Biochemist: Which surface does the binder cover? The target is a bacterial dinitrogenase iron-molybdenum cofactor biosynthesis domain-containing protein, and we start from a 90-residue minibinder.

Target: MKIAITATGPNLDSPIDPRFGRAAYIIIVDPESMIFEAVDNSTNVNSFKGAGIQAATMVHDKGAEVLMTGYCGPKAFQIIETAGIKVVSDTTGTVANAVEKFNKGNLQYTSAANAEAHW

Starting binder: SEEEEEEIRSHAQALFRMFRKPKSKLSPRQRLMLILTTMAEMAGGLDDEELREFLSGYSEKELEEILSNETAFDKFIDKFMELEEEAAAQ

Predicted structure:
């Protein structure tokens, strides 16, 4: 099972990037083994339009079942939810903190977008 | 421009890939509406009412075929792009 976590850097001790579509990195991690891949999302950071679509597509294609991020625009959220991916919003701390929170199993999955649709 | 059109087509293909399997309770019409509204936000021409009217020309069976057949999907996107180009010219 894999989860996706938005981050400002490529490591497990990197801070959470609160932006979904324009996050610097997306960390794809198996929370049981802690094997991870850091995906450089830099092409989306300065994208005019479609950053949320591109990030959602990548998260789906990497096989993530859960996305942990700070905030997510309504279109990106709708796409992610339609693809069957659950979202945890308002994630803070480091990537490692987010994985620990996931492994404890006390997650509140987001049922609505929590950011404006300007992405 | 041709670069913008190619980018929009690339995103449409990605959404087709993500939405072809029924992982959600959305109907084929709802899934295609989501794809179209997403593409229209990138293209900037058509509003939701115009997109619903475009989709109203298809039966549920036709929409199921569009979501299950890449060639049918590509033809569907060709028609959408033609309509967006006409709207942008106004």
């Amino acid at each position: 099972m894999k989860i996706a976590i938005t981050a400002t850097g490529p490591n497990l001790d990197s801070p959470i990037d609160p932006r979904f579509g324009r996050a610097a990195y997306i960390i794809i991690v198996d929370p049981e083994s802690m094997i991870f891949e850091a995906v450089d999302n830099s092409t989306n950071v300065n994208s005019f339009k479609g950053a949320g679509i591109q990030a959602a597509t990548m998260v789906h294609d990497k096989g993530a079942e859960v996305l942990m991020t700070g905030y997510c625009g309504p279109k990106a959220f709708q796409i992610i939810e339609t693809a069957g991916i659950k979202v945890v919003s308002d994630t803070t701390g480091t990537v490692a903190n987010a994985v620990e929170k996931f492994n404890k199993g006390n997650l509140q999955y987001t049922s609505a977008a929590n950011a404006e649709a300007h992405w | 421009s041709e670069e913008e059109e190619e980018e929009i087509r690339s995103h449409a293909q990605a959404l087709f890939r993500m939405f072809r399997k029924p992982k959600s309770k959305l109907s084929p019409r709802q899934r295609l509406m989501l794809i179209l509204t997403t593409m229209a936000e990138m293209a900037g021409g058509l509003d939701d009412e115009e997109l619903r009217e475009f989709l109203s020309g298809y039966s549920e069976k036709e929409l199921e075929e569009i979501l299950s057949n890449e060639t049918a999907f590509d033809k569907f996107i060709d028609k959408f792009m033609e309509l967006e180009e006409e709207a942008a010219a106004q």

Structural biologist: It covers two helical stretches of the target, one bearing I53, Q54, T57, H60 and D61, the other K75, Q78, I79, T82 and A83. The binder meets them with its first two helices and the connecting loop. All structures and binding effects here are computed, not observed.

Biochemist: The first trial puts L34Q and E41G into the binder. Briefly, what happens to binding?

Structural biologist: They are predicted to impair it severely. In the binder's second helix, L34 rests against target Q78 and T82, and E41 forms a salt bridge with target K75. The variant has no reliable bound pose. Glutamine makes a greasy contact polar, while glycine removes the charge and can loosen a helix, so either could be responsible.

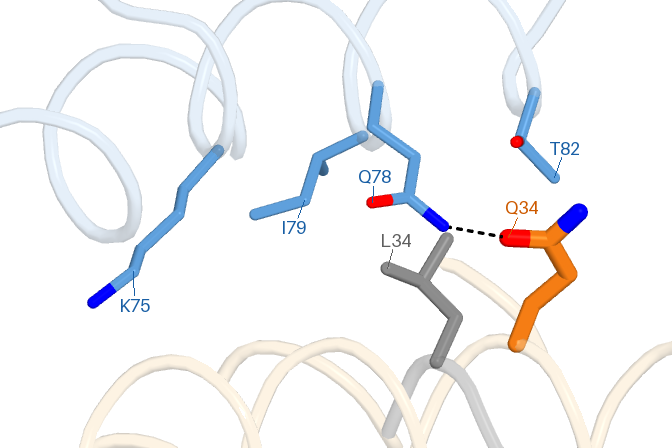
L34Q beside target K75, Q78, I79 and T82, with the old side chain gray, the new one orange and target residues blue. Here and below, any dashes link polar atoms that lie close in one sampled model; the description keeps to bonds found in a majority of the models.

Biochemist: How do you rate P22S with M42L?

Structural biologist: Beneficial, most likely. The binder's loop residue P22 has no steady contact, whereas serine hydrogen-bonds to the backbone of target T82 and touches A83. L42 keeps methionine's contact with target I53 and adds packing and a backbone hydrogen bond to K49. Both plausibly help, and this becomes the current lead.

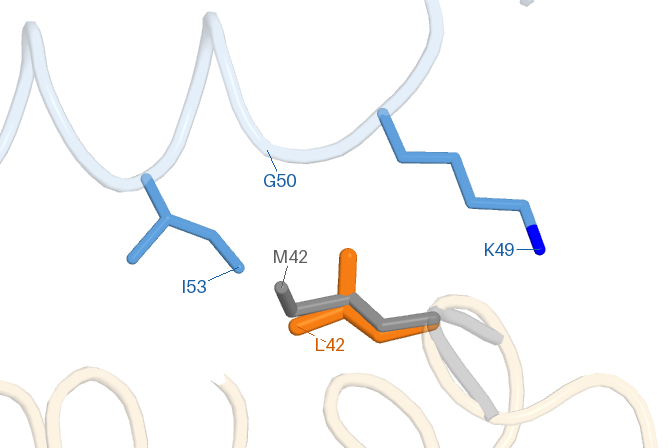
M42L with target K49, G50 and I53.

Biochemist: For A14V with L15V, which way does binding move?

Structural biologist: Sharply downward, by prediction. In the binder's first helix, A14 lies against target T57 and L15 against I79. With both valines, no convincing complex emerges. Valine branches close to the backbone and is less comfortable in helices, and it may also be too short to stand in for L15.

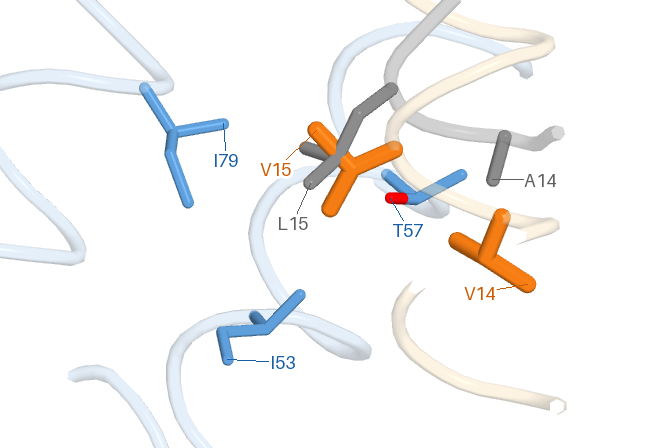
L15V and A14V with target I53, T57 and I79.

Biochemist: Compare the S24Y, R31K variant with the current lead. Which binds more tightly?

Structural biologist: Neither; the predictions look equivalent. The binder's loop residue S24 touches target T82, and tyrosine adds packing and a hydrogen bond to E81. Binder residue 31 only grazes T82 either way. Elsewhere, binder T38 gains target K75 while L42 loses I53, so the changes may cancel. The lead stays.

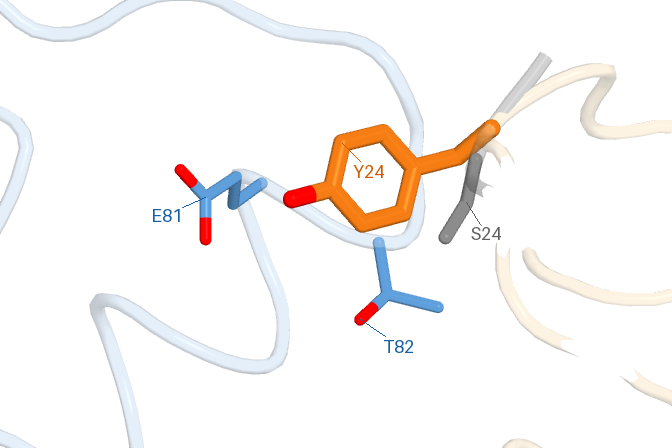
S24Y with target E81 and T82.

Biochemist: What do R31F, T37I and M39F do to binding?

Structural biologist: They impair it badly in the prediction. All lie in the binder's second helix, where R31 and M39 merely brush target T82 and I53, and T37 hydrogen-bonds to K75. The variant cannot be placed confidently. Isoleucine lacks the hydroxyl for that bond, though the bulky phenylalanines might also disturb the binder's own packing.

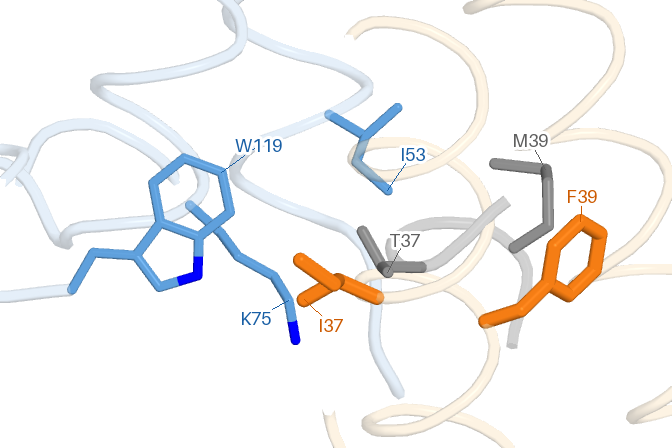
T37I and M39F with target I53, K75 and W119.

Biochemist: Your rating for M18R, R31I and L34E?

Structural biologist: Very harmful, most likely. Binder M18 bridges the target helices, touching T57, H60 and A83; L34 covers target Q78 and T82, while R31 is marginal. No dependable pose remains. I suspect the cost of burying charges at 18 and 34, but the replacements cannot be separated.

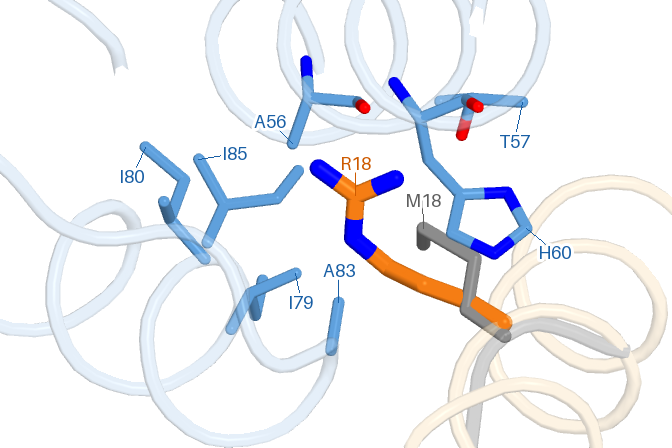
M18R, with the variant laid onto the earlier design's pose, near target T57, H60, I79 and A83.

Biochemist: In which direction do H11Y and L51V take binding?

Structural biologist: Upward: predicted binding improves. Binder H11 sits against target I53 and Q54. Tyrosine keeps those contacts, extends over G50, and hydrogen-bonds to Q54 and the K49 backbone. Binder L34 also gains target I79, although A14 loses T57 and L42 loses I53. Binder residue 51, in the third helix, makes no steady contact either way, so tyrosine is the likelier contributor. This is now the current lead.

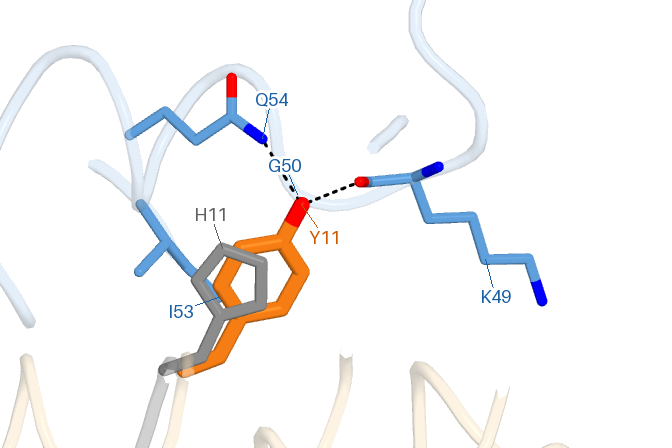
H11Y with target K49, G50, I53 and Q54.

Biochemist: Which binds more tightly, the current lead or a variant with S22L and L34I?

Structural biologist: The lead, by a wide predicted margin. Leucine at binder position 22 touches target T82 and A83 but cannot make serine's side-chain hydrogen bond. I34 keeps target Q78 and T82 but misses I79. Binder F19 also loses I79 and S24 loses T82, though L42 regains I53. The loop and its neighbors seem less well seated.

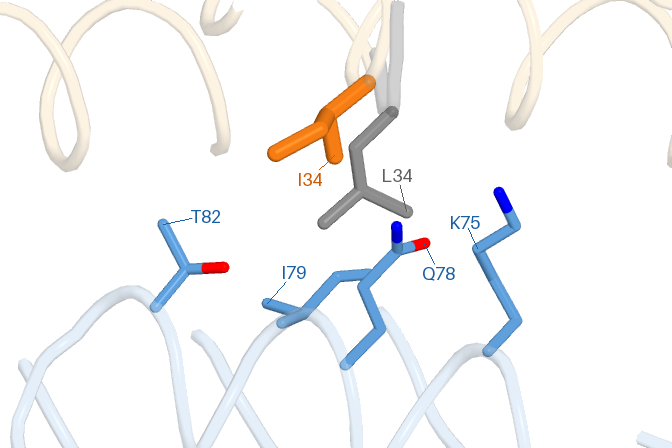
L34I with target K75, Q78, I79 and T82.

Biochemist: E4M, T38L and L42W: the effect, in brief?

Structural biologist: Predicted binding is greatly impaired. Binder residue 4 stays off the interface. T38 touches target I53 and W119, whereas leucine meets K75 and I79 instead. W42 still touches target K49 but loses the backbone hydrogen bond and W119. Binder M18 gains target A56, yet the larger side chains may fit poorly at this end of the second helix.

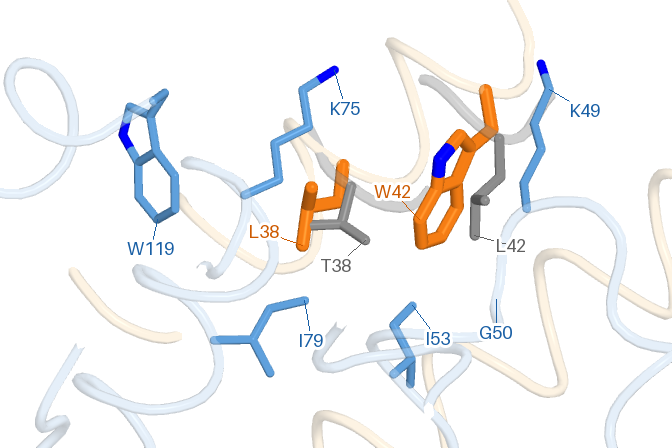
L42W and T38L with target K49, I53, K75, I79 and W119.

Biochemist: How would you rate L15F with M18L?

Structural biologist: Most likely very harmful. Binder L15 spans target I53 and I79, and M18 reaches T57, H60 and A83. The variant yields no trustworthy pose. Both replacements are hydrophobic, which suggests shape matters: phenylalanine is wider than leucine, and leucine lacks methionine's slender reach.

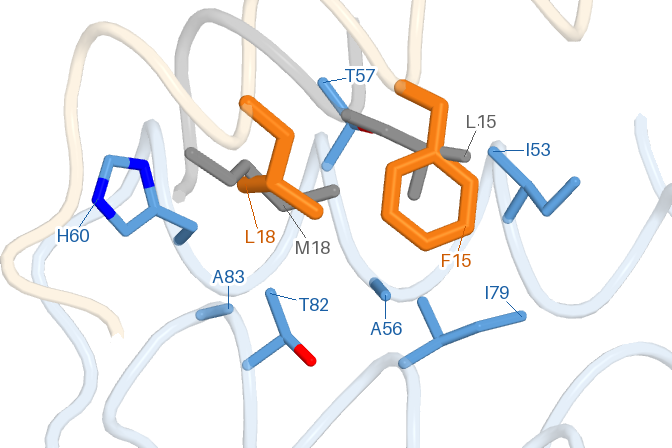
M18L and L15F with target I53, T57, H60, I79 and A83.

Biochemist: Which way does binding go with M18T and T37E?

Structural biologist: Steeply downward in the prediction. The shorter T18 keeps target H60 and A83 but loses T57. E37 trades threonine's hydrogen bond to target K75 for a salt bridge. That sounds attractive, but exposed salt bridges often contribute little, and it may not offset thinner packing at binder position 18.

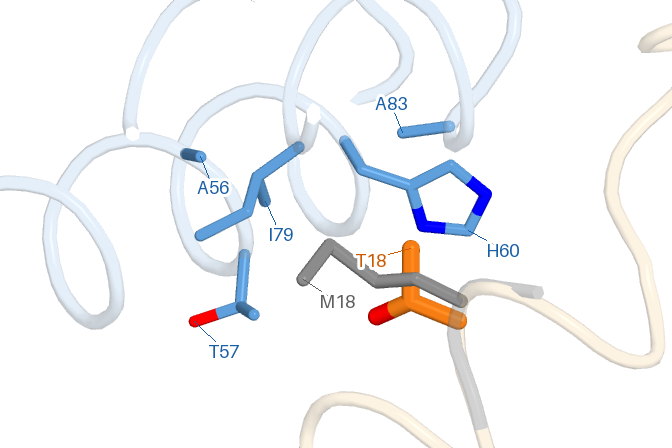
M18T with target A56, T57, H60, I79 and A83.

Biochemist: How does Y11V with E41W compare against the current lead?

Structural biologist: The lead is predicted to bind far more tightly. V11 keeps target I53 and Q54 but loses G50 and tyrosine's hydrogen bonds. W41 leans on target K49, I53 and K75, giving up glutamate's K75 salt bridge and hydrogen bond to W119. Binder E7 picks up target S47 and F48, but F19 loses I79 and S22 loses T82 and A83. The new packing apparently cannot make up for all that.

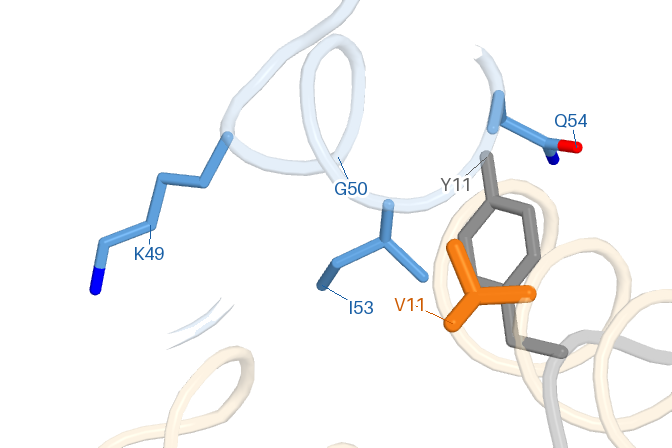
Y11V with target K49, G50, I53 and Q54.

Biochemist: Briefly, E4R, E7T and L15F?

Structural biologist: They are expected to impair binding heavily. In the binder's first helix, previously uninvolved residue 4 now skims target F48, and residue 7 moves from grazing K49 and Q54 to packing against F48. F15 keeps leucine's partners, target I53 and I79. However, binder S22 loses target A83 and L42 its hydrogen bond to K49. The ring may shift the binder, but these contacts hardly explain so large a drop.

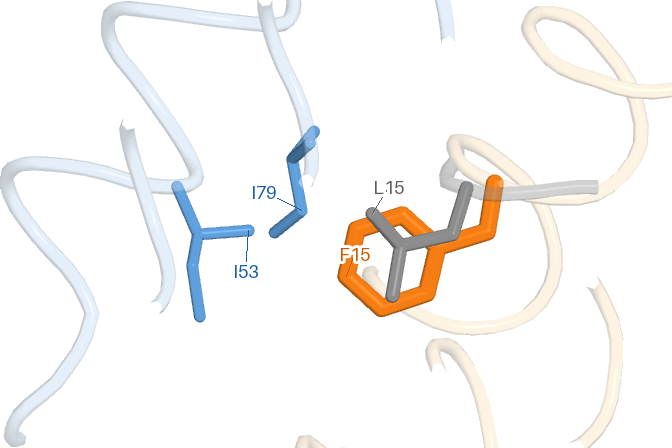
L15F with target I53 and I79.

Biochemist: Rate Y11K, L42M and E85A.

Structural biologist: Strongly harmful, most likely. K11 retains target G50, I53 and the Q54 hydrogen bond, but loses the bond to the K49 backbone. M42 holds target K49 but loses W119, and binder S22 loses A83. Binder residue 85, in the fifth helix, stays out of contact. A flexible lysine is probably a poor substitute for a flat ring.

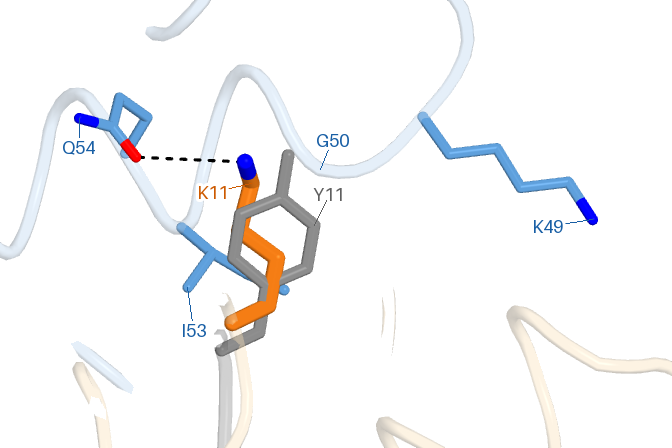
Y11K with target K49, G50, I53 and Q54.

Biochemist: Do L34V, L42E and I77M move binding in either direction?

Structural biologist: No clear change is predicted. V34 keeps only target Q78, losing I79 and T82. E42 loses its packing on target K49 and W119 but preserves the backbone hydrogen bond. Binder residue 77 stays off the interface. Binder Y11 packs less on target Q54, while M18 gains A56 and R31 gains T82, perhaps compensating. The lead is unchanged.

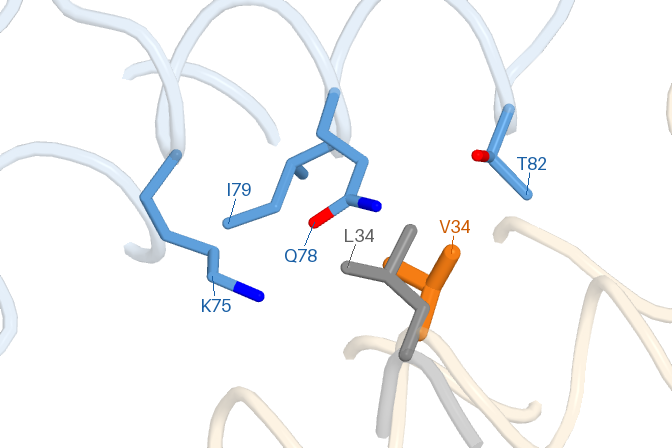
L34V with target K75, Q78, I79 and T82.

Biochemist: And A14E, L26A and L34V against the current lead: which binds more tightly?

Structural biologist: The variant, by prediction. Binder A14 hardly reaches target T57, whereas glutamate packs against it and forms a hydrogen bond. A26, in the loop, mostly withdraws from target T82, and here V34 retains Q78, I79 and T82. Binder K21 gains a salt bridge to target D61, S24 bonds to the T82 backbone, and S22 switches its bond from T82 to the A83 backbone. Binder Y11 loses its Q54 hydrogen bond and F19 its I79 contact. The added polar links may explain the gain, and all three replacements enter the current lead.

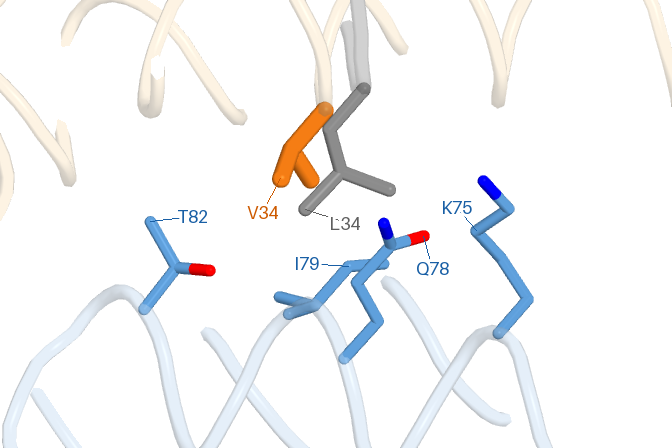
L34V with target K75, Q78, I79 and T82.

Biochemist: In short, what do Y11R and E41H do?

Structural biologist: They impair predicted binding severely. R11 keeps target I53 and Q54 but loses G50 and the K49 backbone bond. Binder E41 rests on target W119 in this lead, while histidine finds no steady partner. Binder E14 also loses target T57, and L42 loses W119, so both helices seem to loosen. The lead stands.

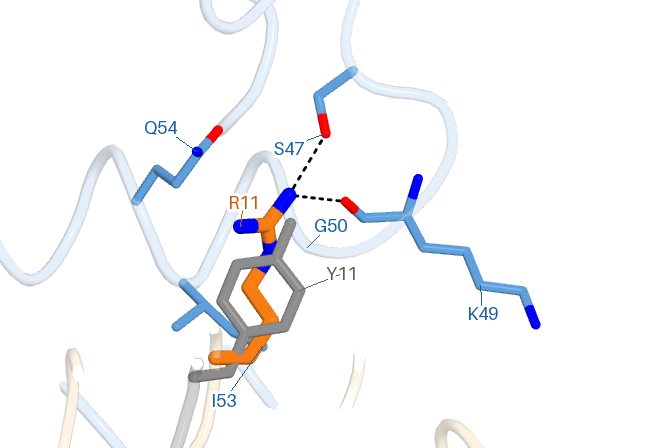
Y11R with target S47, K49, G50, I53 and Q54.

Biochemist: Which design is best overall?

Structural biologist: The one carrying H11Y, A14E, P22S, L26A, L34V, M42L and L51V. It is predicted to bind far better than the start, with a confidently modelled interface.

Final binder: SEEEEEEIRSYAQELFRMFRKSKSKASPRQRLMVILTTMAELAGGLDDEEVREFLSGYSEKELEEILSNETAFDKFIDKFMELEEEAAAQ

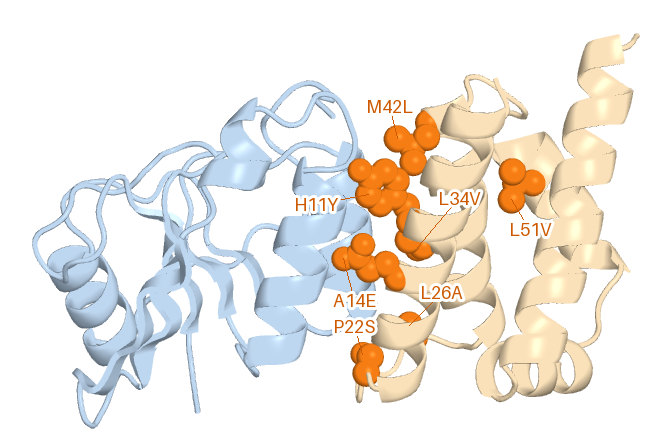
The final complex, with the target pale blue, the binder pale orange and side chains that differ from the start as orange spheres.

Biochemist: So what does this target want from a binder?

Structural biologist: Replacements always come in groups, so individual preferences are inferences. The predictions favor a well-fitted hydrophobic center: binder L15 across target I53 and I79, M18 against T57, H60 and A83, F19 on T82 and A83, and leucine or valine at 34 over Q78, I79 and T82.

Around it they favor tyrosine at binder position 11, covering target G50 and I53 and bonding to the K49 backbone. Binder E14 pairs with target T57, K21 with D61, and serines at 22 and 24 with the backbone of A83 and T82. In the binder's second helix, small threonines at 37 and 38 suit target K75, while E41 and L42 meet W119. L42 also bonds to the K49 backbone, a link that survives with glutamate there.

The predictions argue against replacing L15 or M18, even with other hydrophobic residues, and against valine, lysine or arginine at 11. They also disfavor combinations that put glutamine, glutamate or isoleucine at 34, enlarge 38 and 42 together, or remove T37 or E41.